# Nanobody substitutions at a helical site on a VapC toxin

A tryptophan sits amid aliphatic and charged side chains at a largely helical site on the target, a VapC family toxin of a type II toxin-antitoxin system from the DPANN group. The binder is a 120-residue nanobody. All structures and binding outcomes here are computed, not measured in the laboratory.

Target sequence: MPILLDASFILAVDNERDIHHNKTPNAWIKIANGEYGQYFISDYIFDEISGVSLRKIGKEKTLNLCQRIIHDVPIINIDQHMFDEAWKIFTKTKLNLSFTDCTNIVLLKLINSKNIATFDKAFKEIKEINVIC

Starting nanobody: QVQLVESGGGLVQPGGSLRLSCAASGFTLSDHYMSWVRQAPGEGFEWVSSITKDGRVLDGDSAKGRFTTSRDDAKNTLYLQMSNLQPEDTGVYYCATDLFRYPGLKDSSWGQGTQVTVSS

The predicted pose of the binder on its target:
Amino acid sequence: MPILLDASFILAVDNERDIHHNKTPNAWIKIANGEYGQYFISDYIFDEISGVSLRKIGKEKTLNLCQRIIHDVPIINIDQHMFDEAWKIFTKTKLNLSFTDCTNIVLLKLINSKNIATFDKAFKEIKEINVIC
Amino acid sequence: QVQLVESGGGLVQPGGSLRLSCAASGFTLSDHYMSWVRQAPGEGFEWVSSITKDGRVLDGDSAKGRFTTSRDDAKNTLYLQMSNLQPEDTGVYYCATDLFRYPGLKDSSWGQGTQVTVSS
């Protein structure tokens, strides 16, 4: 099963000063060695990474990180169908999920995977999702 | 040429101690996030500990309370002081550069490893 990398996970891996950095090494070694097959992100996740990184570490370091991501990981575009399905989830759920979180749920279903690497606690409340670190 | 050479491994009895060294050449250790990683026979890699560029030490679960990572900038050498060793600590110990700068593994330099064996 492939694995979706959320923005919080990638940011924590790359930044030794991130509050979650100490939790990432064993999980990232497994993911990068292919234990979960292909890892990927969405364009919404990329948007979040670039925005958060720009605010925290500045333009030069953000360009460096984003270029490494573009070179390393497939980026799946959220199309109108995925948007509409995520909107349905967003309007109906009682969980504290962002709209981007809802797009992550839609993507996982489309690729027949349950695996997400994230520090967003709301995903731990979703029974059919396997949260990695 | 970038090179990392681990040393200090060997056979030790349970409860014993070892000090591993990782001598770097061709680059300055303190410019890099440095890590100790180990691999038991037939198993995947396990993170042991890291030291950041500014000298902050991060320990994995296996290292907490028993192992101490340090760096001697003058000798360009990374150290792992291990104490109270147990049989489950047996494996090959590697030092590596920048494992946790995304994507890490593809761009890391690794030493050849040094064998640690803990048995009666």
């Amino acid at each position: 099963m492939p694995i979706l990398l959320d923005a919080s996970f990638i940011l924590a891996v790359d930044n030794e000063r991130d509050i979650h950095h100490n939790k990432t090494p064993n999980a990232w070694i497994k993911i990068a060695n292919g234990e979960y097959g292909q890892y990927f992100i969405s364009d919404y996740i990329f948007d979040e990474i670039s925005g958060v990184s720009l605010r925290k570490i500045g333009k030069e370091k953000t360009l460096n990180l984003c270029q490494r991501i573009i070179h390393d990981v497939p980026i799946i575009n959220i199309d109108q169908h995925m948007f509409d399905e995520a909107w349905k989830i967003f309007t109906k759920t009682k969980l504290n999920l962002s709209f981007t979180d809802c797009t992550n749920i839609v993507l996982l279903k489309l690729i027949n995977s349950k695996n997400i690497a994230t520090f967003d606690k709301a995903f731990k409340e979703i029974k059919e999702i396997n949260v990695i670190c | 040429q970038v090179q990392l050479v681990e040393s200090g491994g060997g056979l030790v009895q349970p409860g014993g101690s070892l000090r591993l060294s990782c001598a770097a050449s061709g680059f300055t250790l303190s410019d890099h996030y440095m890590s100790w990683v180990r691999q038991a026979p037939g198993e995947g890699f396990e993170w042991v500990s890291s030291i950041t560029k500014d000298g902050r030490v991060l320990d994995g679960d296996s290292a907490k309370g028993r192992f101490t990572t340090s760096r001697d900038d003058a000798k360009n050498t990374l150290y792992l002081q291990m104490s109270n060793l147990q049989p489950e600590d047996t494996g090959v110990y590697y030092c590596a550069t920048d494992l946790f700068r995304y994507p890490g593994l593809k761009d890391s330099s690794w030493g050849q490893g040094t064998q640690v064996t803990v048995s009666s």

Numbering is sequential along each chain, not by an antibody scheme. Initially, the binder's CDR3 lies against target W28, R68 and D72, CDR1 and CDR2 meet target E16, R17 and H21, and the framework touches target P25, N26 and I29. Each round alters the reference, the best design so far, and is compared with it.

## Round 1: P103R

When it comes to P103R, predicted binding gets much worse. The CDR3 proline lies against target R68 and D72, and its backbone hydrogen-bonds to W28. The variant cannot be placed reliably, so its contacts are unknown. Arginine may loosen the loop or be repelled by target R68.

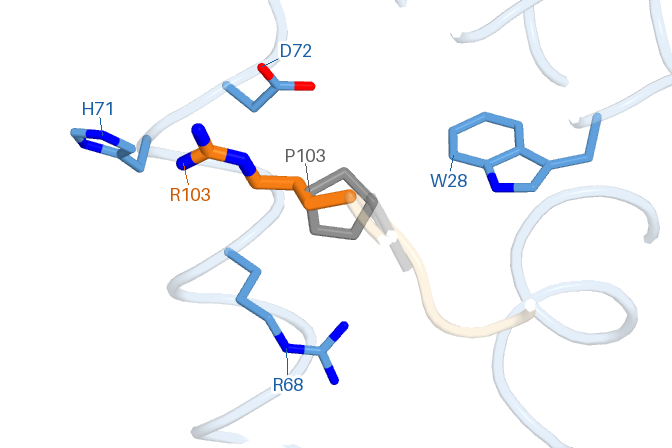
P103R with target W28, R68, H71 and D72, showing the old side chain in gray, the new in orange and target residues in blue. Throughout, dashed lines are the polar contacts of just the one model drawn; the text goes by what most predictions agree on, which may be fewer bonds.

## Round 2: Y33N and P103I

The binder with Y33N and P103I is predicted to fall far short of the reference. CDR1 Y33 ordinarily rests on target E16 and H21, hydrogen-bonding to the latter. Removing it along with the CDR3 proline leaves no dependable binding model, and the two effects cannot be separated.

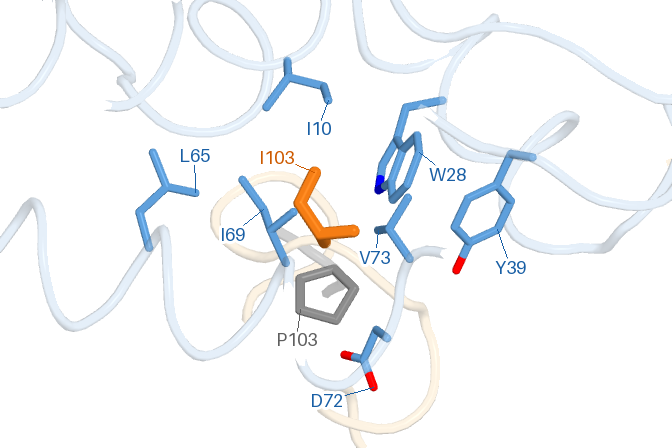
P103I with target residues including W28, I69 and D72.

## Round 3: Y102K

For Y102K, the computed verdict is strongly unfavorable. CDR3 Y102 fills a pocket lined by target I10, D14, W28, I69 and D72. It hydrogen-bonds to D72 and forms backbone hydrogen bonds with D14 and R68. The lysine variant has no trustworthy pose, plausibly because burying charge among nonpolar groups is costly despite the nearby aspartates.

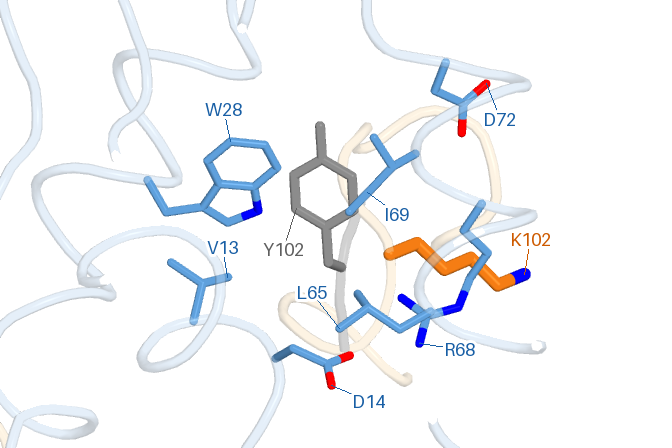
Y102K with target residues including D14, W28, I69 and D72.

## Round 4: L58G and L105M

With L58G and L105M, modelled binding gets worse. Glycine gives up CDR2 L58's faint contact with target H21 and N22. In CDR3, methionine keeps the leucine's contacts with target A32 and N33 and adds I29. Binder R56 gains a salt bridge to target E16, but binder F100 leaves target W28, which may outweigh the gains. Neither substitution is isolated.

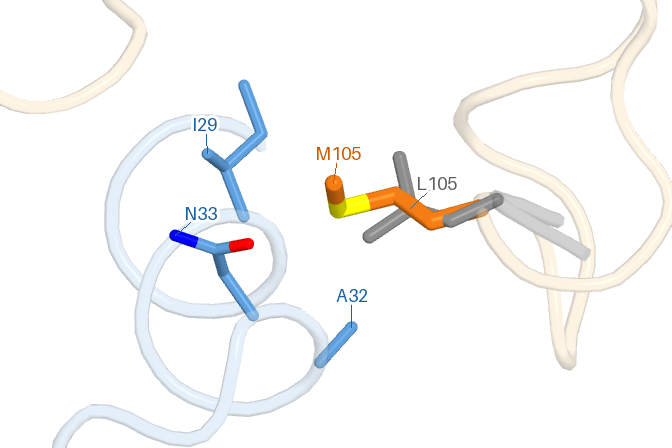
L105M with target I29, A32 and N33.

## Round 5: Y102H

The binder with Y102H is expected to underperform the reference by a wide margin. Histidine keeps an aromatic ring, yet the complex is too uncertain to assign contacts. Its smaller, more polar ring probably suits the hydrophobic walls of the pocket poorly.

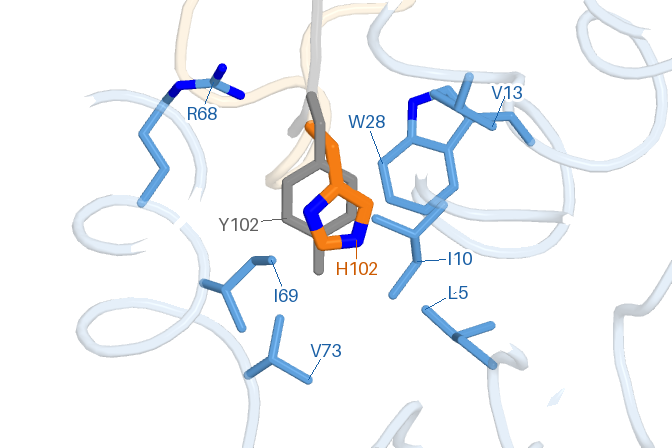
Y102H with target residues including I10, W28 and I69.

## Round 6: L99I and L105P

Looking at L99I and L105P, the predicted verdict is unfavorable. CDR3 position 99, previously just grazing target W28, now forms a backbone hydrogen bond with it and contacts I29. Proline retains target A32 but loses N33. Binder F100 also leaves target W28, and binder R101 loses its hydrogen bond to target N64, suggesting that the pair shifts the loop.

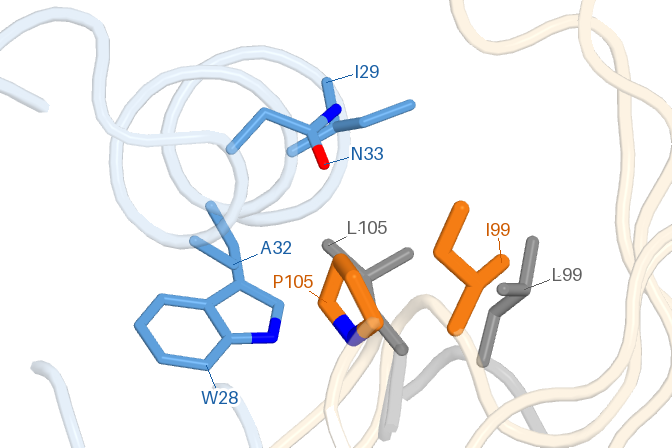
L99I and L105P with target W28, I29, A32 and N33.

## Round 7: Y33S and D54Q

When it comes to Y33S and D54Q, computed binding weakens. Serine makes none of the tyrosine's contacts with target E16 and H21. In CDR2, glutamine removes a negative charge near target E16 but also sacrifices the salt bridge to R17. Either loss could outweigh the relief from repulsion.

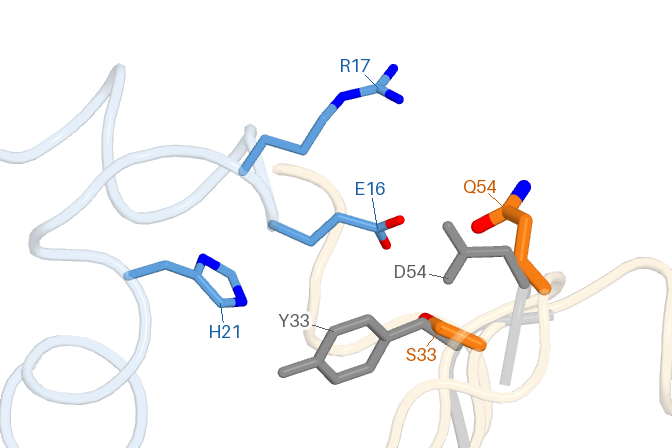
Y33S and D54Q with target E16, R17 and H21.

## Round 8: Y102I and K106G

The binder with Y102I and K106G underperforms the reference in the prediction. Isoleucine preserves the backbone hydrogen bonds but packs only against target W28, while glycine removes the CDR3 lysine's salt bridge. Both bonds to target D72 thus disappear, as does that from binder R101 to target N64. New backbone hydrogen bonds to target W28 and Y39 apparently do not compensate.

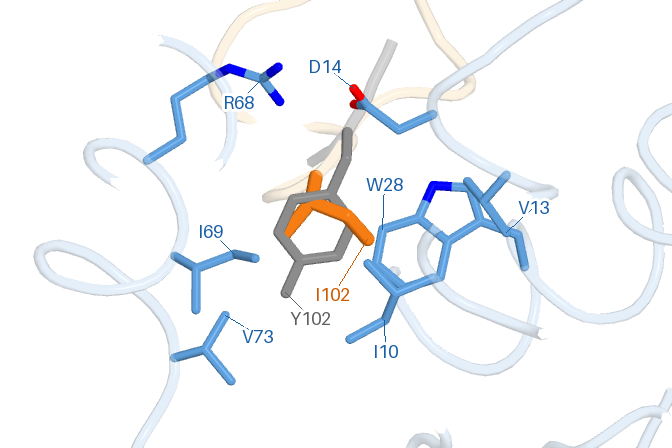
Y102I with target residues including I10, D14, W28 and I69.

## Round 9: T52N

For T52N, the modelled verdict is unfavorable. The CDR2 threonine sits against target E16, whereas asparagine only brushes it, although binder L58 gains contact with target N22. The branched, partly nonpolar threonine may fit the glutamate's carbon chain better.

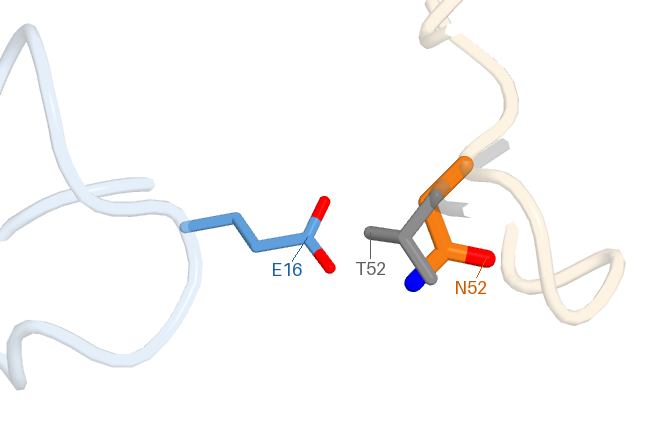
T52N with target E16.

## Round 10: K53S and K106R

With K53S and K106R, predicted binding gets better. CDR2 K53 hardly reaches target E16, but serine engages it through both side-chain and backbone hydrogen bonds. Binder L58 settles against target N22, while R106 loses the lysine's salt bridge to target D72. The contacts point to serine, though the pair alone cannot establish that. Both substitutions enter the reference.

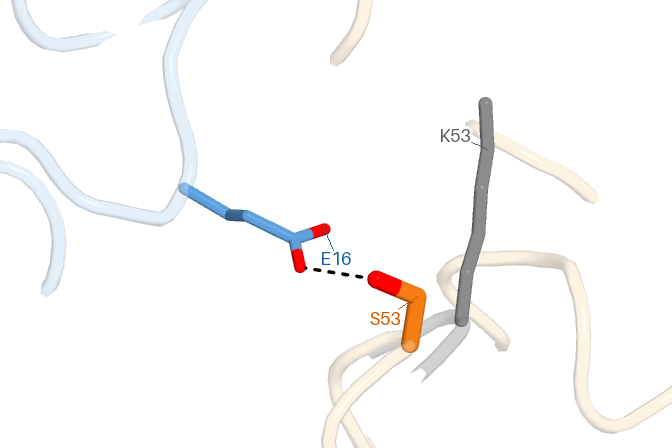
K53S with target E16.

## Round 11: Y33H and Y102M

The binder with Y33H and Y102M is computed to trail the reference. Histidine keeps the hydrogen bond to target H21 but loses the tyrosine's packing. Methionine touches target I10, W28 and L65, while giving up I69 and D72. Binder P103 loses its backbone hydrogen bond to target W28 as L99 gains one. Reduced packing at either substituted position could be responsible.

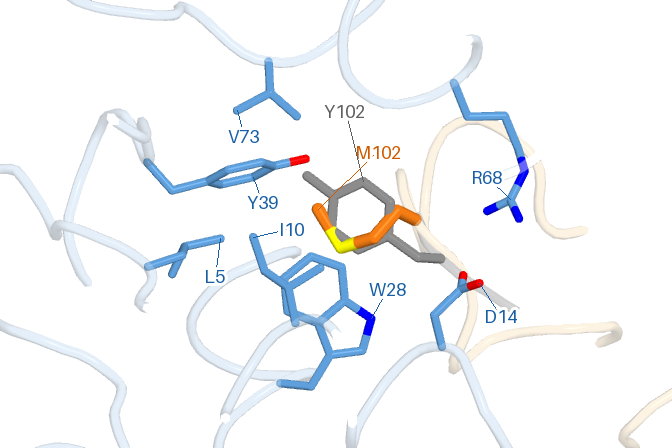
Y102M with target residues including I10, D14 and W28.

## Round 12: S53K

Looking at S53K, the predicted verdict is unfavorable. Restoring lysine removes the hydrogen bonds to target E16, and binder P103 loses its bond to target W28, although R106 now pairs with target D72. Because R106 is retained, this reversion isolates serine's benefit. A short hydroxyl side chain seems to suit E16 better than a long, oppositely charged one.

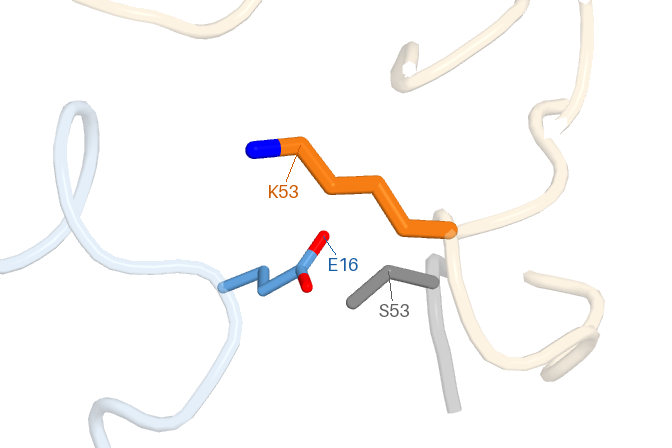
S53K with target E16.

## Round 13: Y102F

When it comes to Y102F, modelled binding improves. Removing the hydroxyl forfeits the hydrogen bond to target D72, but the ring adds target L5, V13, L65 and V73 to its contacts with I10, D14, W28 and I69. The backbone hydrogen bonds persist, and binder F100 gains target V13. A wholly nonpolar ring probably seats more fully in the pocket. Y102F is carried forward.

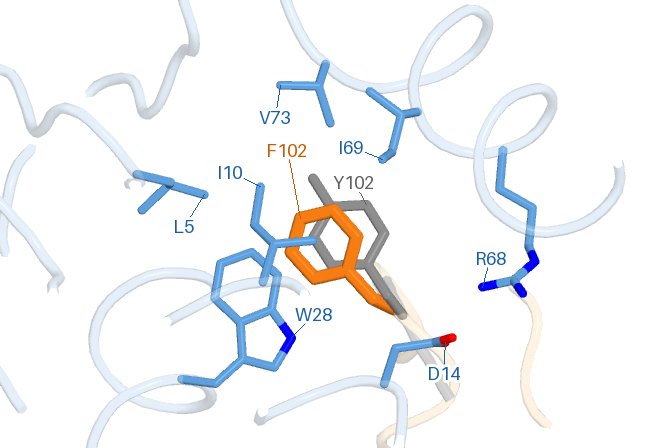
Y102F with target residues including L5, I10, W28, I69 and V73.

## Round 14: Y33N

The binder with Y33N is predicted to lag far behind the reference. Asparagine loses target H21 and only skims E16. Binder S53 also loses its hydrogen bonds to target E16, so the tyrosine may brace neighboring CDR2 in addition to making its own contacts.

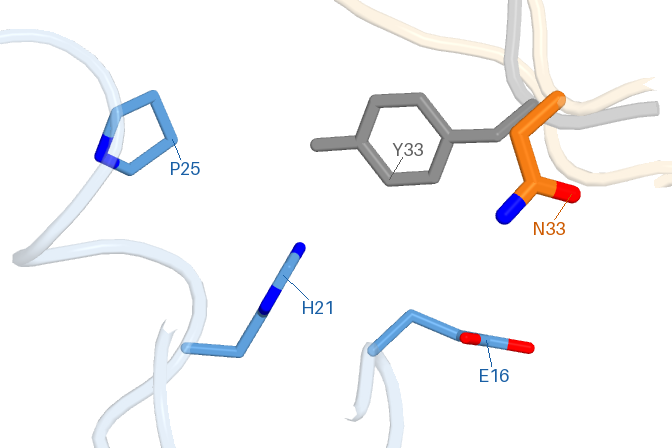
Y33N with target E16, H21 and P25.

## Round 15: L99Y

For L99Y, the computed verdict is unfavorable. Tyrosine presses on target I29, which leucine scarcely touches, but adjacent binder F100 loses target V13, P25 and W28. The larger side chain appears to gain its contact by displacing a more useful neighbor.

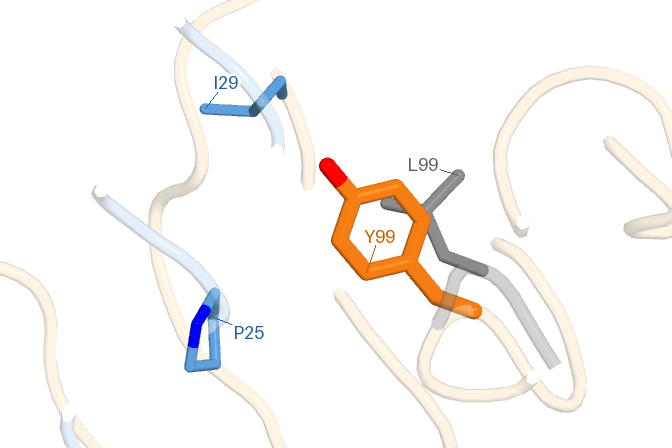
L99Y with target P25 and I29.

## Round 16: F102I

With F102I, predicted binding gets worse. Isoleucine keeps the backbone hydrogen bonds and touches target I10, D14 and W28, but loses L5, V13, L65, I69 and V73. Binder F100 also leaves target V13. Hydrophobicity alone seems insufficient without the ring's size and shape.

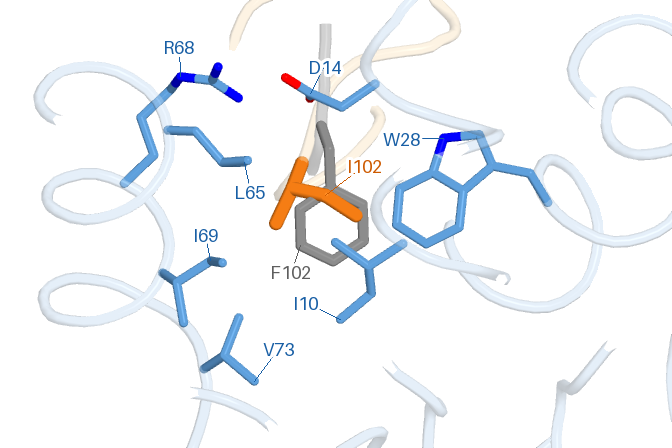
F102I with target residues including I10, W28, L65, I69 and V73.

## What the predictions favor

The best design carries K53S, Y102F and K106R. It has a confidently modelled interface and is predicted to bind far better than the starting nanobody.

Final nanobody: QVQLVESGGGLVQPGGSLRLSCAASGFTLSDHYMSWVRQAPGEGFEWVSSITSDGRVLDGDSAKGRFTTSRDDAKNTLYLQMSNLQPEDTGVYYCATDLFRFPGLRDSSWGQGTQVTVSS

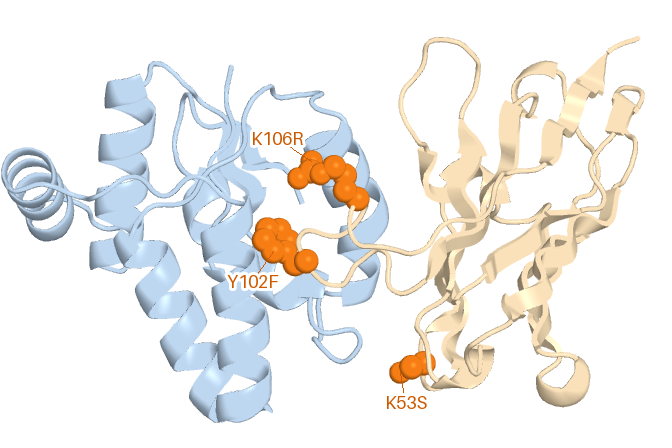
The final complex, with the target in pale blue, the binder in pale orange and side chains that differ from the start as orange spheres.

The predictions favor a large, nonpolar aromatic ring at binder position 102, filling the pocket beside target W28. Phenylalanine outperforms tyrosine, while charged, small polar and aliphatic side chains appear only in poorer designs. Binder P103 is best retained, probably for loop shape, and every variant that pulls F100 off target W28 fares worse.

Around target E16 and H21, the models prefer tyrosine at binder position 33 for packing and hydrogen bonding, threonine at 52 for close contact, and serine at 53 as a short hydrogen-bond partner. Framework V37, F45 and W47 cover target I29, though their alternatives are untested, and R106 has no demonstrated benefit of its own. The predictions argue against shrinking binder Y33, putting lysine into the pocket, or adding bulk at 99 that dislodges F100.